# Comparing minibinder designs for a CarD-like/TRCF protein

The target is a CarD-like/TRCF RNAP-interacting domain-containing protein from Verrucomicrobiota, or possibly one domain of it.

Target sequence: MVDWQIKTMADRCQSRGSLFNPGDRVACLIYQDKEASELRRLDLLEDAVADYTLPGELLGRWVRLVGEPDAEAGSAADGLQSAEELFLSLYEAETEAAALTEKQALQHLLALLLERKRVLRPLPPRQVEGTQTYLHVKSKRSFAVPVIEISAPLMARIEDSIGDLIH

The starting minibinder, 72 residues long: NPYGLTKAEMLRVLFRAMFYFELVRAAARKGDEERVLELIIEFLDSLSENDLSDFRDVFLAQGGLEDFMFGQ

Here is the predicted structure of the unmutated complex.
């Protein structure tokens, strides 16, 4: 569905018209438009929310503290660097059998993420099972990455243990 | 990291996005628009339960949901 997309945060309160400034608290709302069956985003100063009538069903809400633009951009870049570091670290040590499934899932997930961010490039042919070889663009090293199906229970285990894995 | 989430928090959101991305792609290939919407709602709701609001906004600003939906 190419027509569907969630917009970035607006630069001004969509009910009051005033610009957001550093230090402002912005309520970011995701709702389903009653008429179009589409997801939409609405960004309001937090204290404007009570007076606003949402034209649909509220699906999600969070409050953002407006900061300097450079700080916000840095958060995504730090996450990508951490994912790259974790990926490479998975090839440095032997893994006990009890953790092998989690390691393989992490290798697979990290490779998919790093491929989208052009840190890794899959070498042809594309594999649907077994292992997929990836080129690490910066170092020109190749890595064999397991191709596995990741279940919801396995994902939950990975999320529960992630802090321990990146000490 | 004076501006960002911990490595763990960042990776949790990134992995969760990737998981939902695969489910959305599978539903989209079948033309199941209701399932696509349901999965996007589940993903967004999962982000609202955590102290990841700043990453959520950066993720959305970086086109993460578009990459999530279409794999591009």
């Amino acid at each position: 569905m190419v027509d569907w997309q969630i917009k970035t945060m607006a630069d001004r309160c969509q009910s009051r018209g005033s610009l957001f400034n550093p230090g402002d608290r912005v309520a970011c709302l995701i709702y389903q438009d009653k008429e179009a069956s589409e997801l939409r985003r609405l960004d309001l100063l937090e204290d404007a929310v009570a007076d606003y009538t949402l034209p649909g069903e509220l699906l999600g809400r969070w409050v953002r503290l407006v900061g300097e633009p450079d700080a916000e951009a840095g958060s995504a870049a730090d996450g990508l660097q951490s994912a790259e570091e974790l990926f490479l670290s998975l090839y440095e040590a032997e893994t006990e059998a009890a953790a092998l499934t989690e390691k393989q899932a992490l290798q697979h997930l990290l490779a998919l993420l790093l491929e989208r961010k052009r840190v890794l490039r899959p070498l042809p042919p594309r594999q649907v099972e077994g292992t997929q070889t990836y080129l690490h663009v910066k170092s020109k090293r190749s890595f064999a990455v397991p191709v596995i199906e990741i279940s919801a229970p396995l994902m939950a285990r990975i999320e529960d243990s992630i802090g321990d894995l990146i000490h | 990291n004076p501006y960002g989430l911990t490595k763990a928090e960042m990776l949790r959101v990134l992995f969760r996005a990737m998981f939902y991305f695969e489910l959305v792609r599978a539903a989209a290939r079948k033309g199941d628009e209701e399932r696509v919407l349901e999965l996007i709602i589940e993903f967004l709701d999962s982000l609202s339960e955590n102290d990841l609001s700043d990453f959520r906004d950066v993720f959305l600003a970086q086109g993460g949901l578009e990459d999530f939906m279409f794999g591009q």

The site spans several target helices, including residues 106–117 and 152–166, strands that carry L39 and W62, and the target's N-terminal loop. Every structure and binding effect described here is computed, and none is measured in a laboratory. Each design is made from the best design so far and compared with it, and all mutations are in the binder.

## Design 1: L14Q, M18E, F19Y, D45K

What would you expect L14Q, M18E, F19Y and D45K to do to predicted binding?

Result: Probably strengthen it greatly. All four carry forward.

On binder helix 1, E18 keeps methionine's contacts with target L112 and L113 and adds a salt bridge to R116. Y19 stays against target M155 but trades S151 and A152 for I150, while Q14 still meets target L113. On helix 2, K45 reaches target Q32, E57 and L59, where aspartate had no steady partner. The new charge pairs plausibly help, but the pose shifts and no mutation is isolated.

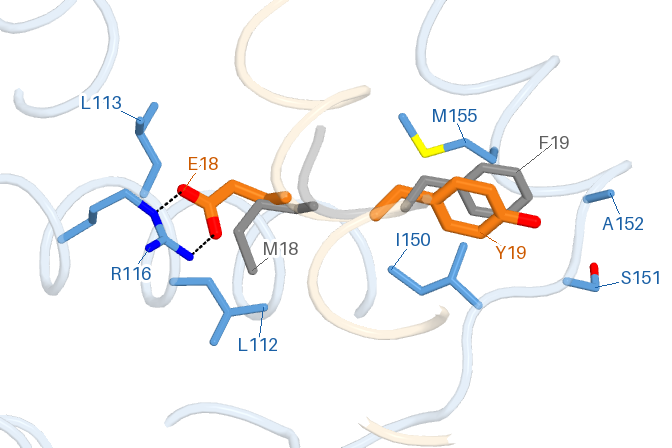
F19Y and M18E near target L112, R116, I150 and M155, with old side chains gray, new ones orange and target residues blue. Throughout, dashed lines are the polar contacts of just the one model drawn; a bond that most other predictions lack is treated as absent in the text.

## Design 2: R16Y, Y19Q, L60P, F70L

Is the R16Y, Y19Q, L60P, F70L variant a predicted gain, loss or neutral for binding?

Result: A large loss, so design 1 stays.

The variant cannot be placed reliably on the target. It gives up the arginine paired with target E159 and the ring beside target I150 and M155, and proline may distort binder helix 3.

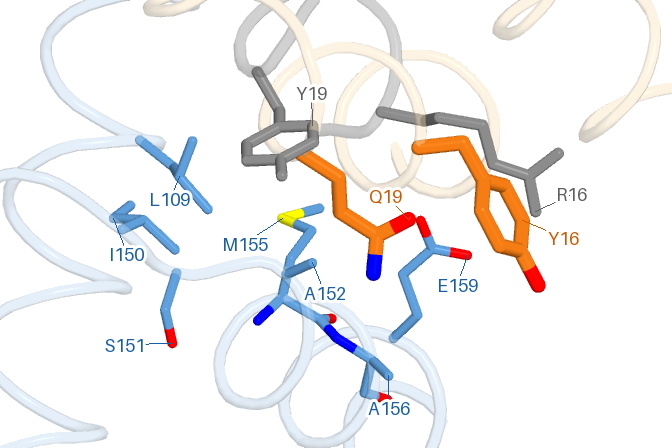
Y19Q and R16Y, laid onto the earlier pose, near target I150, M155 and E159.

## Design 3: R12I, E18M, A61D, Q62G

Should you expect R12I, E18M, A61D and Q62G to boost binding?

Result: No, expect a decline.

I12 loses arginine's hydrogen bond to the backbone of target E159, and M18 touches target R116 without a salt bridge. D61 loses alanine's contact with target W62 as the pose shifts. The missing polar links may explain the decline.

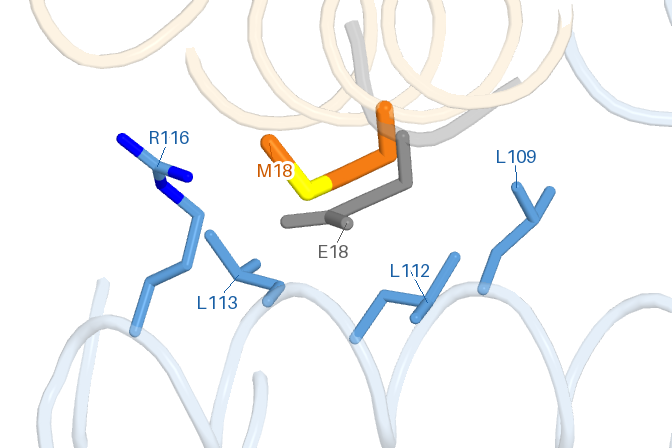
E18M beside target L112, L113 and R116.

## Design 4: E18M, K45Q, M69W

Do E18M, K45Q and M69W improve binding, or are they a liability?

Result: Together they are a large predicted liability.

The salt bridges from binder E18 to target R116 and from binder K45 to target E57 both disappear. W69 meets target W4, as methionine already did. Removing two charge pairs is the likely cost.

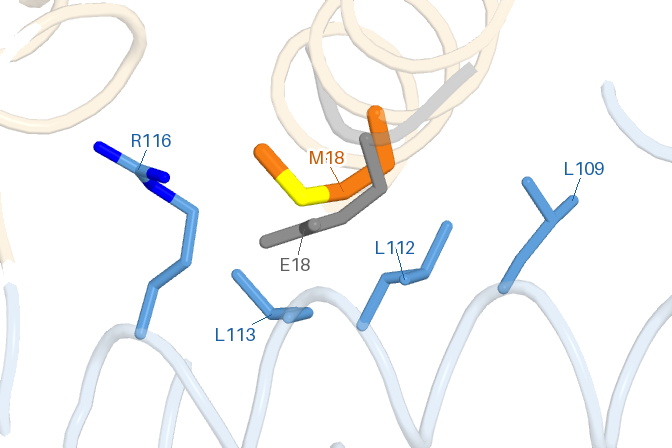
E18M among target L109, L112, L113 and R116.

## Design 5: R16K, E18M, I41A, M69F

True or false: R16K, E18M, I41A and M69F strengthen binding?

Result: False; predicted binding gets much weaker.

K16 preserves the bridge to target E159, but M18 again forfeits the one to target R116. The small A41 keeps target L59 while losing Q32 and L39, and F69 leaves target W4. These losses may add up.

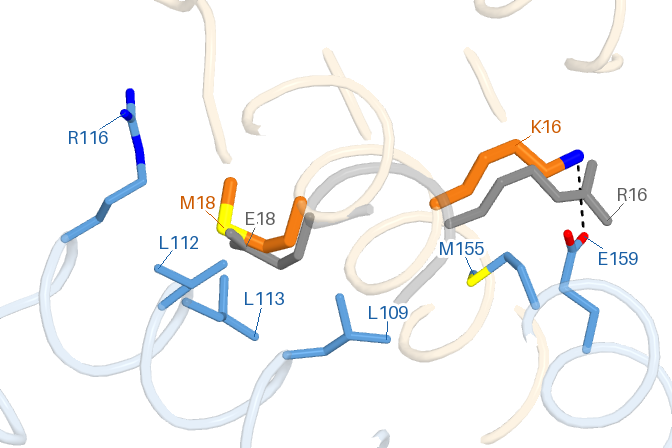
E18M and R16K near target L112, R116 and E159.

## Design 6: F15V

What would you expect F15V to do to binding strength, if anything?

Result: Probably strengthen it, according to the prediction. F15V carries forward.

This helix 1 position faces a hydrophobic patch. Phenylalanine touches target L106, L109, L110, I158 and I162, whereas valine touches L109, M155 and I162, and binder Y19 now reaches target L109 too. The smaller side chain may let the helix settle more comfortably.

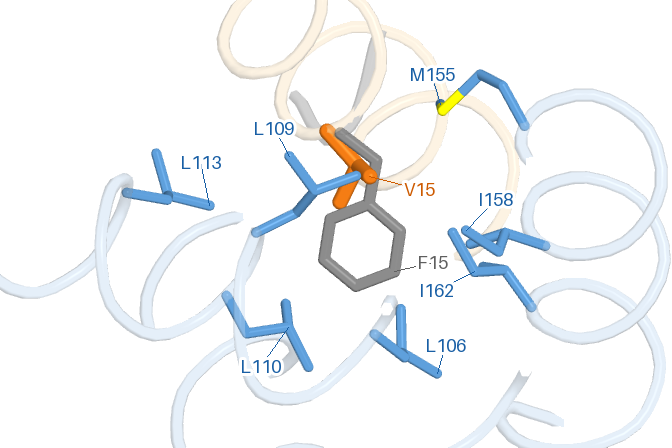
F15V among target L106, L109, L110, M155 and I162.

## Design 7: A8I, E33W, Q62H

Would you label A8I, E33W and Q62H together as gain, loss or neutral?

Result: A large predicted loss, so design 6 stays.

I8 meets target G163, W33 stays by target M1, and H62 gains target T8 and a hydrogen bond to R64. However, the pose shifts, parting binder I41 from target Q32 and binder R56 from target L59. The local gains may come at the expense of the wider fit.

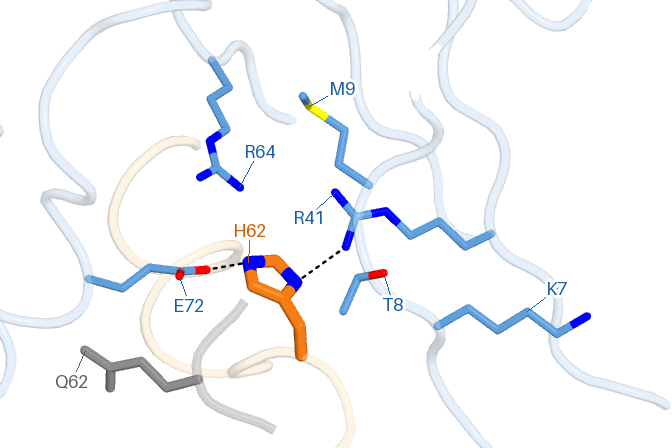
Q62H near target T8 and R64, with the old binder laid onto the new pose.

## Design 8: E18K

Should you expect E18K to boost binding?

Result: No, expect a steep decline.

No dependable pose emerges. Glutamate paired with target R116, and lysine would bring a positive charge to that same arginine. Repulsion is the natural inference, and a preference for acid also fits the poorer designs containing E18M.

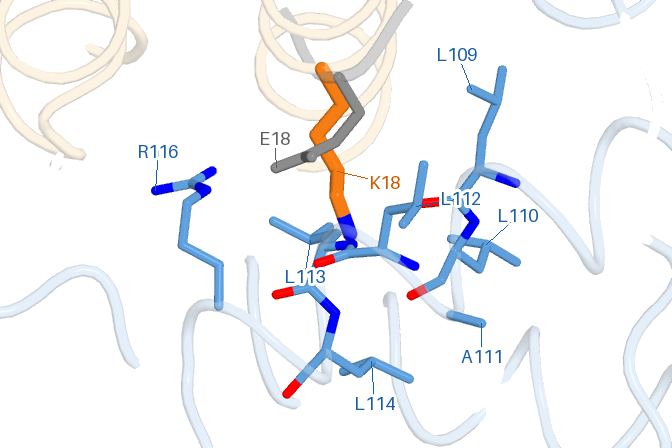
E18K, laid onto the earlier pose, near target L112, L113 and R116.

## Design 9: E22H, I41W, E66V

Are E22H, I41W and E66V an improvement or a liability?

Result: A serious liability for predicted binding.

H22 keeps target L112 but loses glutamate's hydrogen bond to target H108. The bulky W41 trades target L59 for L39, and V66 gains target I6. Binder L37 also loses target L39, perhaps displaced by the tryptophan, though no single cause is established.

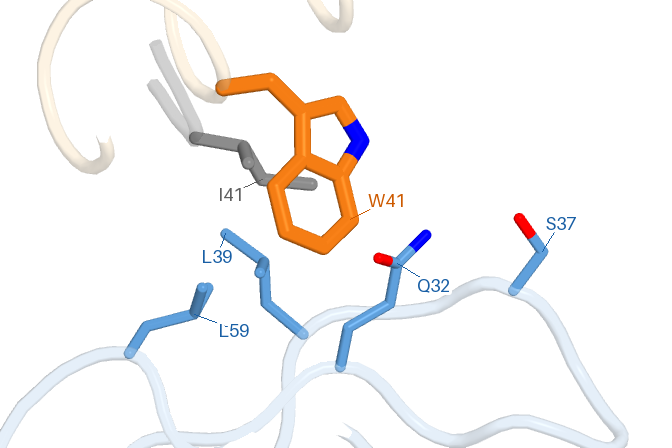
I41W near target Q32, L39 and L59.

## Design 10: E18R, L37F, K45R, R56M

True or false: E18R, L37F, K45R and R56M strengthen binding?

Result: False; computed binding is far weaker.

The binder's placement is uncertain, so the new contacts are unknown. E18R repeats the charge reversal beside target R116, making it a likely contributor. The other mutations alter residues that met target L39, E57 and L59, and may also matter.

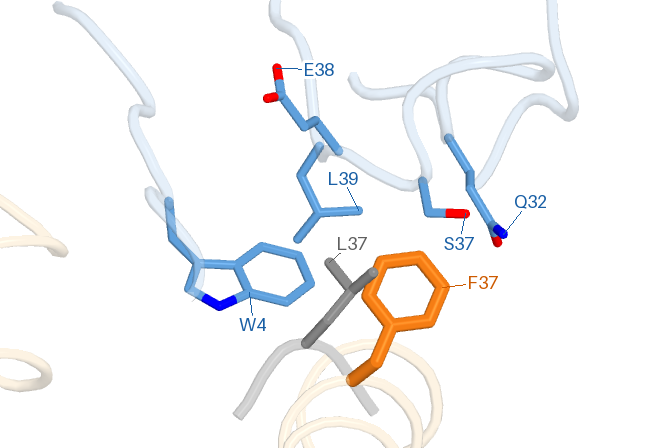
L37F near target W4, E38 and L39.

## Design 11: M10K, E33I, L60Y

What do you expect M10K, E33I and L60Y to do to predicted binding?

Result: Probably weaken it greatly.

No trustworthy complex is predicted. Previously, binder M10 grazed target G79, E33 met target M1, and L60 rested on target G60 and W62. Added charge at position 10 or bulk at 60 could interfere, but the contacts cannot settle it.

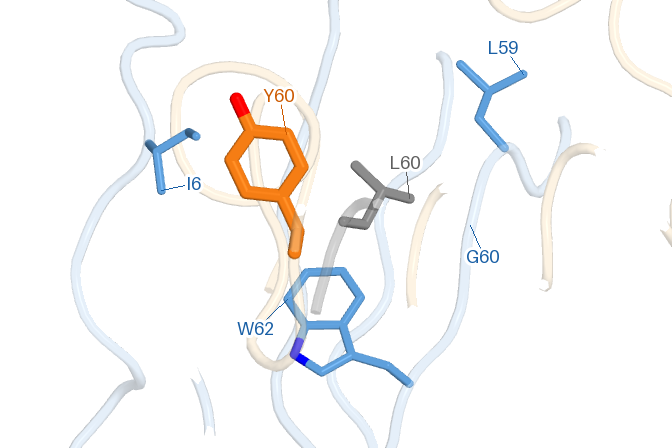
L60Y, laid onto the earlier pose, near target G60 and W62.

## Design 12: R16I, E22D, A61S

Is the R16I, E22D, A61S variant a gain, a loss or neutral?

Result: A large loss in modelled binding.

Here too the pose is unresolved. Isoleucine cannot replace arginine's salt bridge to target E159, aspartate shortens the reach toward target H108, and serine adds polarity beside target W62. Any of these could contribute.

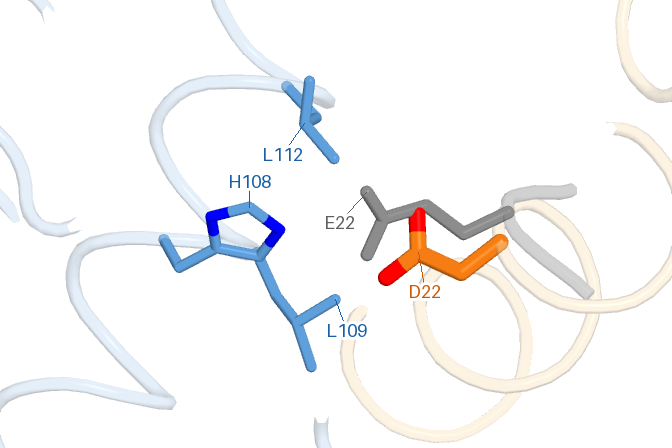
E22D, laid onto the earlier pose, near target H108, L109 and L112.

## Design 13: R16V, E22Y, L37A

Should you expect a boost from R16V, E22Y and L37A?

Result: No, expect a sharp decline.

V16 loses target E159, Y22 leaves target H108 and only brushes R126, and A37 loses target E38 and L39. In the shifted pose, binder R12 also loses its hydrogen bond to target E159. Losing both polar links to that glutamate is plausibly costly.

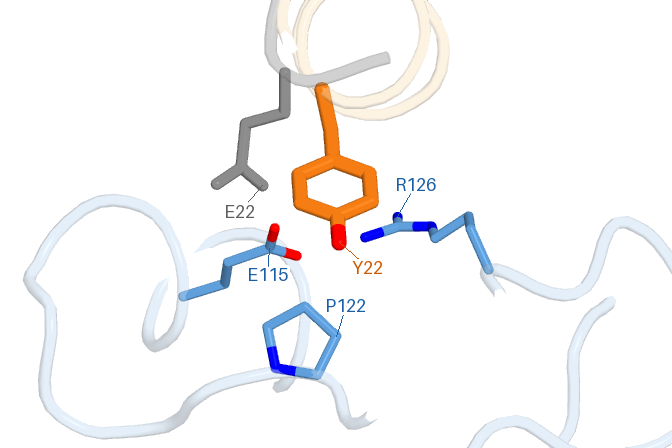
E22Y near target E115, P122 and R126, with the old binder laid onto the new pose.

## Design 14: R12N, Y19I, L60K

Do R12N, Y19I and L60K improve binding, or are they a liability?

Result: They are a major predicted liability.

The variant finds no reliable placement. It shortens the side chain bonded to target E159, removes the ring against target L109, I150 and M155, and puts a charge beside target W62. Their effects cannot be separated.

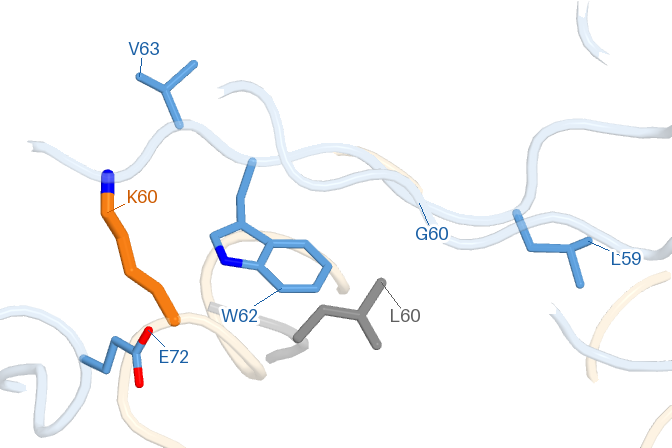
L60K, laid onto the earlier pose, near target G60 and W62.

## Design 15: E22S

True or false: E22S strengthens binding to the target?

Result: False; predicted binding is essentially unchanged. E22 stays.

Serine gives up the hydrogen bond to target H108 and the contact with L112, while binder Y19 gains a hydrogen bond to the backbone of target A152. Either glutamate contributes little or the new bond compensates.

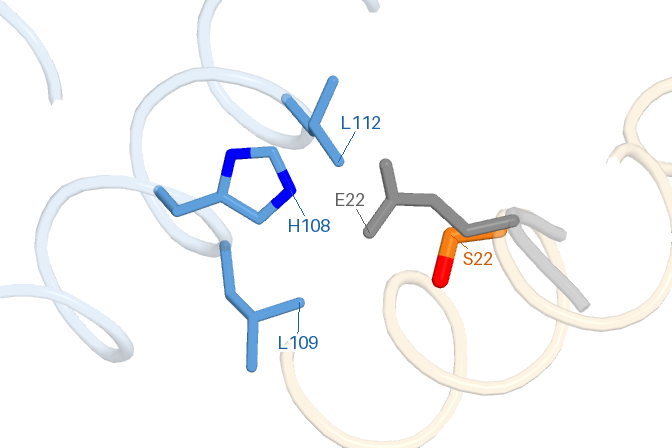
E22S near target H108, L109 and L112.

## Design 16: R56M

What would you expect R56M to do to predicted binding, if anything?

Result: Probably nothing, and it is not kept.

On helix 3, arginine hydrogen-bonds to the backbone of target L59, whereas methionine lies against target I30 and W62. The pose shifts, bringing binder E49 and L52 onto target W62 while other strand contacts lapse. The exchange appears roughly even.

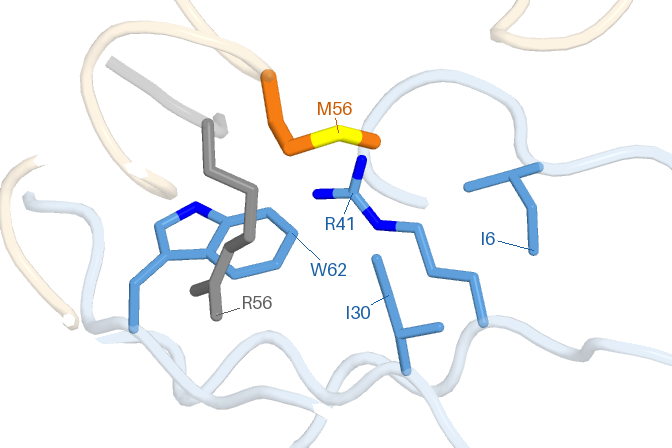
R56M near target I30, R41 and W62, with the old binder laid onto the new pose.

## Design 17: K7H, R12M, Y19D

How would you label K7H, R12M and Y19D: gain, loss or neutral?

Result: A large predicted loss.

The pose is too uncertain to read. Binder K7 made only glancing contacts, so suspicion falls on the others: M12 cannot supply arginine's hydrogen bond to target E159, and D19 would bring charge to a hydrophobic patch.

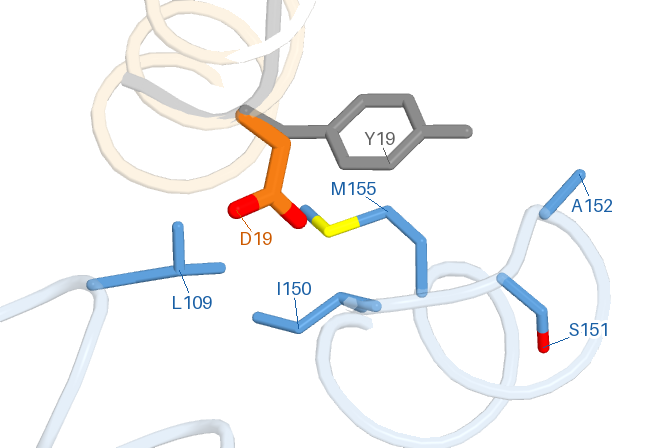
Y19D, laid onto the earlier pose, near target L109, I150 and M155.

## Design 18: L60Y

Should you expect L60Y alone to boost binding?

Result: No, expect a decline.

Tyrosine keeps target W62 and trades G60 for I6, but the pose shifts. Binder R12 loses target I162, F21 loses target R116, and R56 loses its hydrogen bond to target L59. The larger ring may fit only by disturbing contacts elsewhere.

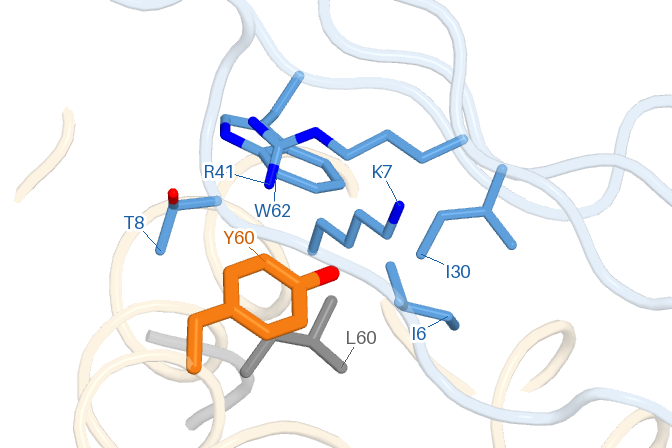
L60Y near target I6 and W62, with the old binder laid onto the new pose.

## Design 19: Q14L, D54F, R56D

Do Q14L, D54F and R56D improve binding, or are they a liability?

Result: They improve predicted binding, and all three are kept.

In a shifted pose, D56 forms salt bridges with target R41 and R64 and a hydrogen bond with W62, replacing arginine's link to target L59. F54 meets target G79, where aspartate had no lasting contact. L14, the starting residue, touches target L113 as glutamine did. Charge matching and added hydrophobic contact may both help, but the credit belongs to the set.

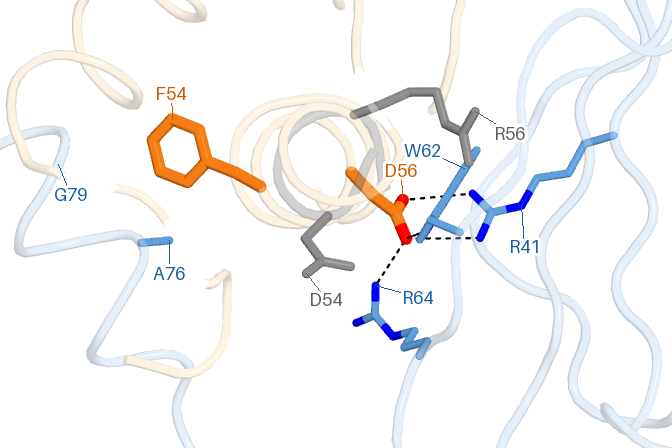
R56D and D54F near target R41, W62, R64 and G79, with the old binder laid onto the new pose.

## What the predictions favor

Design 19 is the best overall, ranking far above the start with a confidently predicted interface. It differs from the start by F15V, M18E, F19Y, D45K, D54F and R56D.

Final sequence: NPYGLTKAEMLRVLVRAEYYFELVRAAARKGDEERVLELIIEFLKSLSENDLSFFDDVFLAQGGLEDFMFGQ

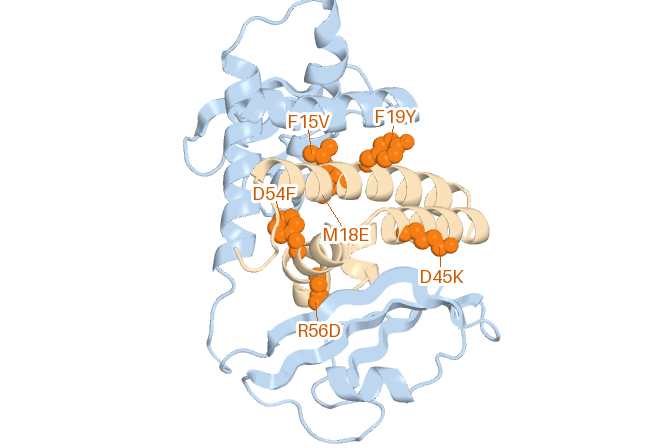
The whole final complex, with the target pale blue, the binder pale orange and side chains that differ from the start as orange spheres.

On binder helix 1, the predictions favor compact valine over phenylalanine at position 15, facing target L109, M155 and I162, and glutamate at 18, facing target R116. On helix 3, they favor leucine over tyrosine at 60, beside target W62. Single mutations support all three choices.

Combined mutations give less certain support for arginines at binder positions 12 and 16 near target E159, tyrosine at 19 against target I150 and M155, and aliphatic side chains at 37 and 41 on the target's strands. The best design also has lysine at 45 for target E57, phenylalanine at 54 against target G79, and aspartate at 56 for target R41 and R64. Binder position 22 tolerates serine.

The predictions argue most clearly against positive charge at binder position 18. They also disfavor extra bulk at 60, and combinations that remove the ring at 19 or the polar links to target E57, R116 and E159.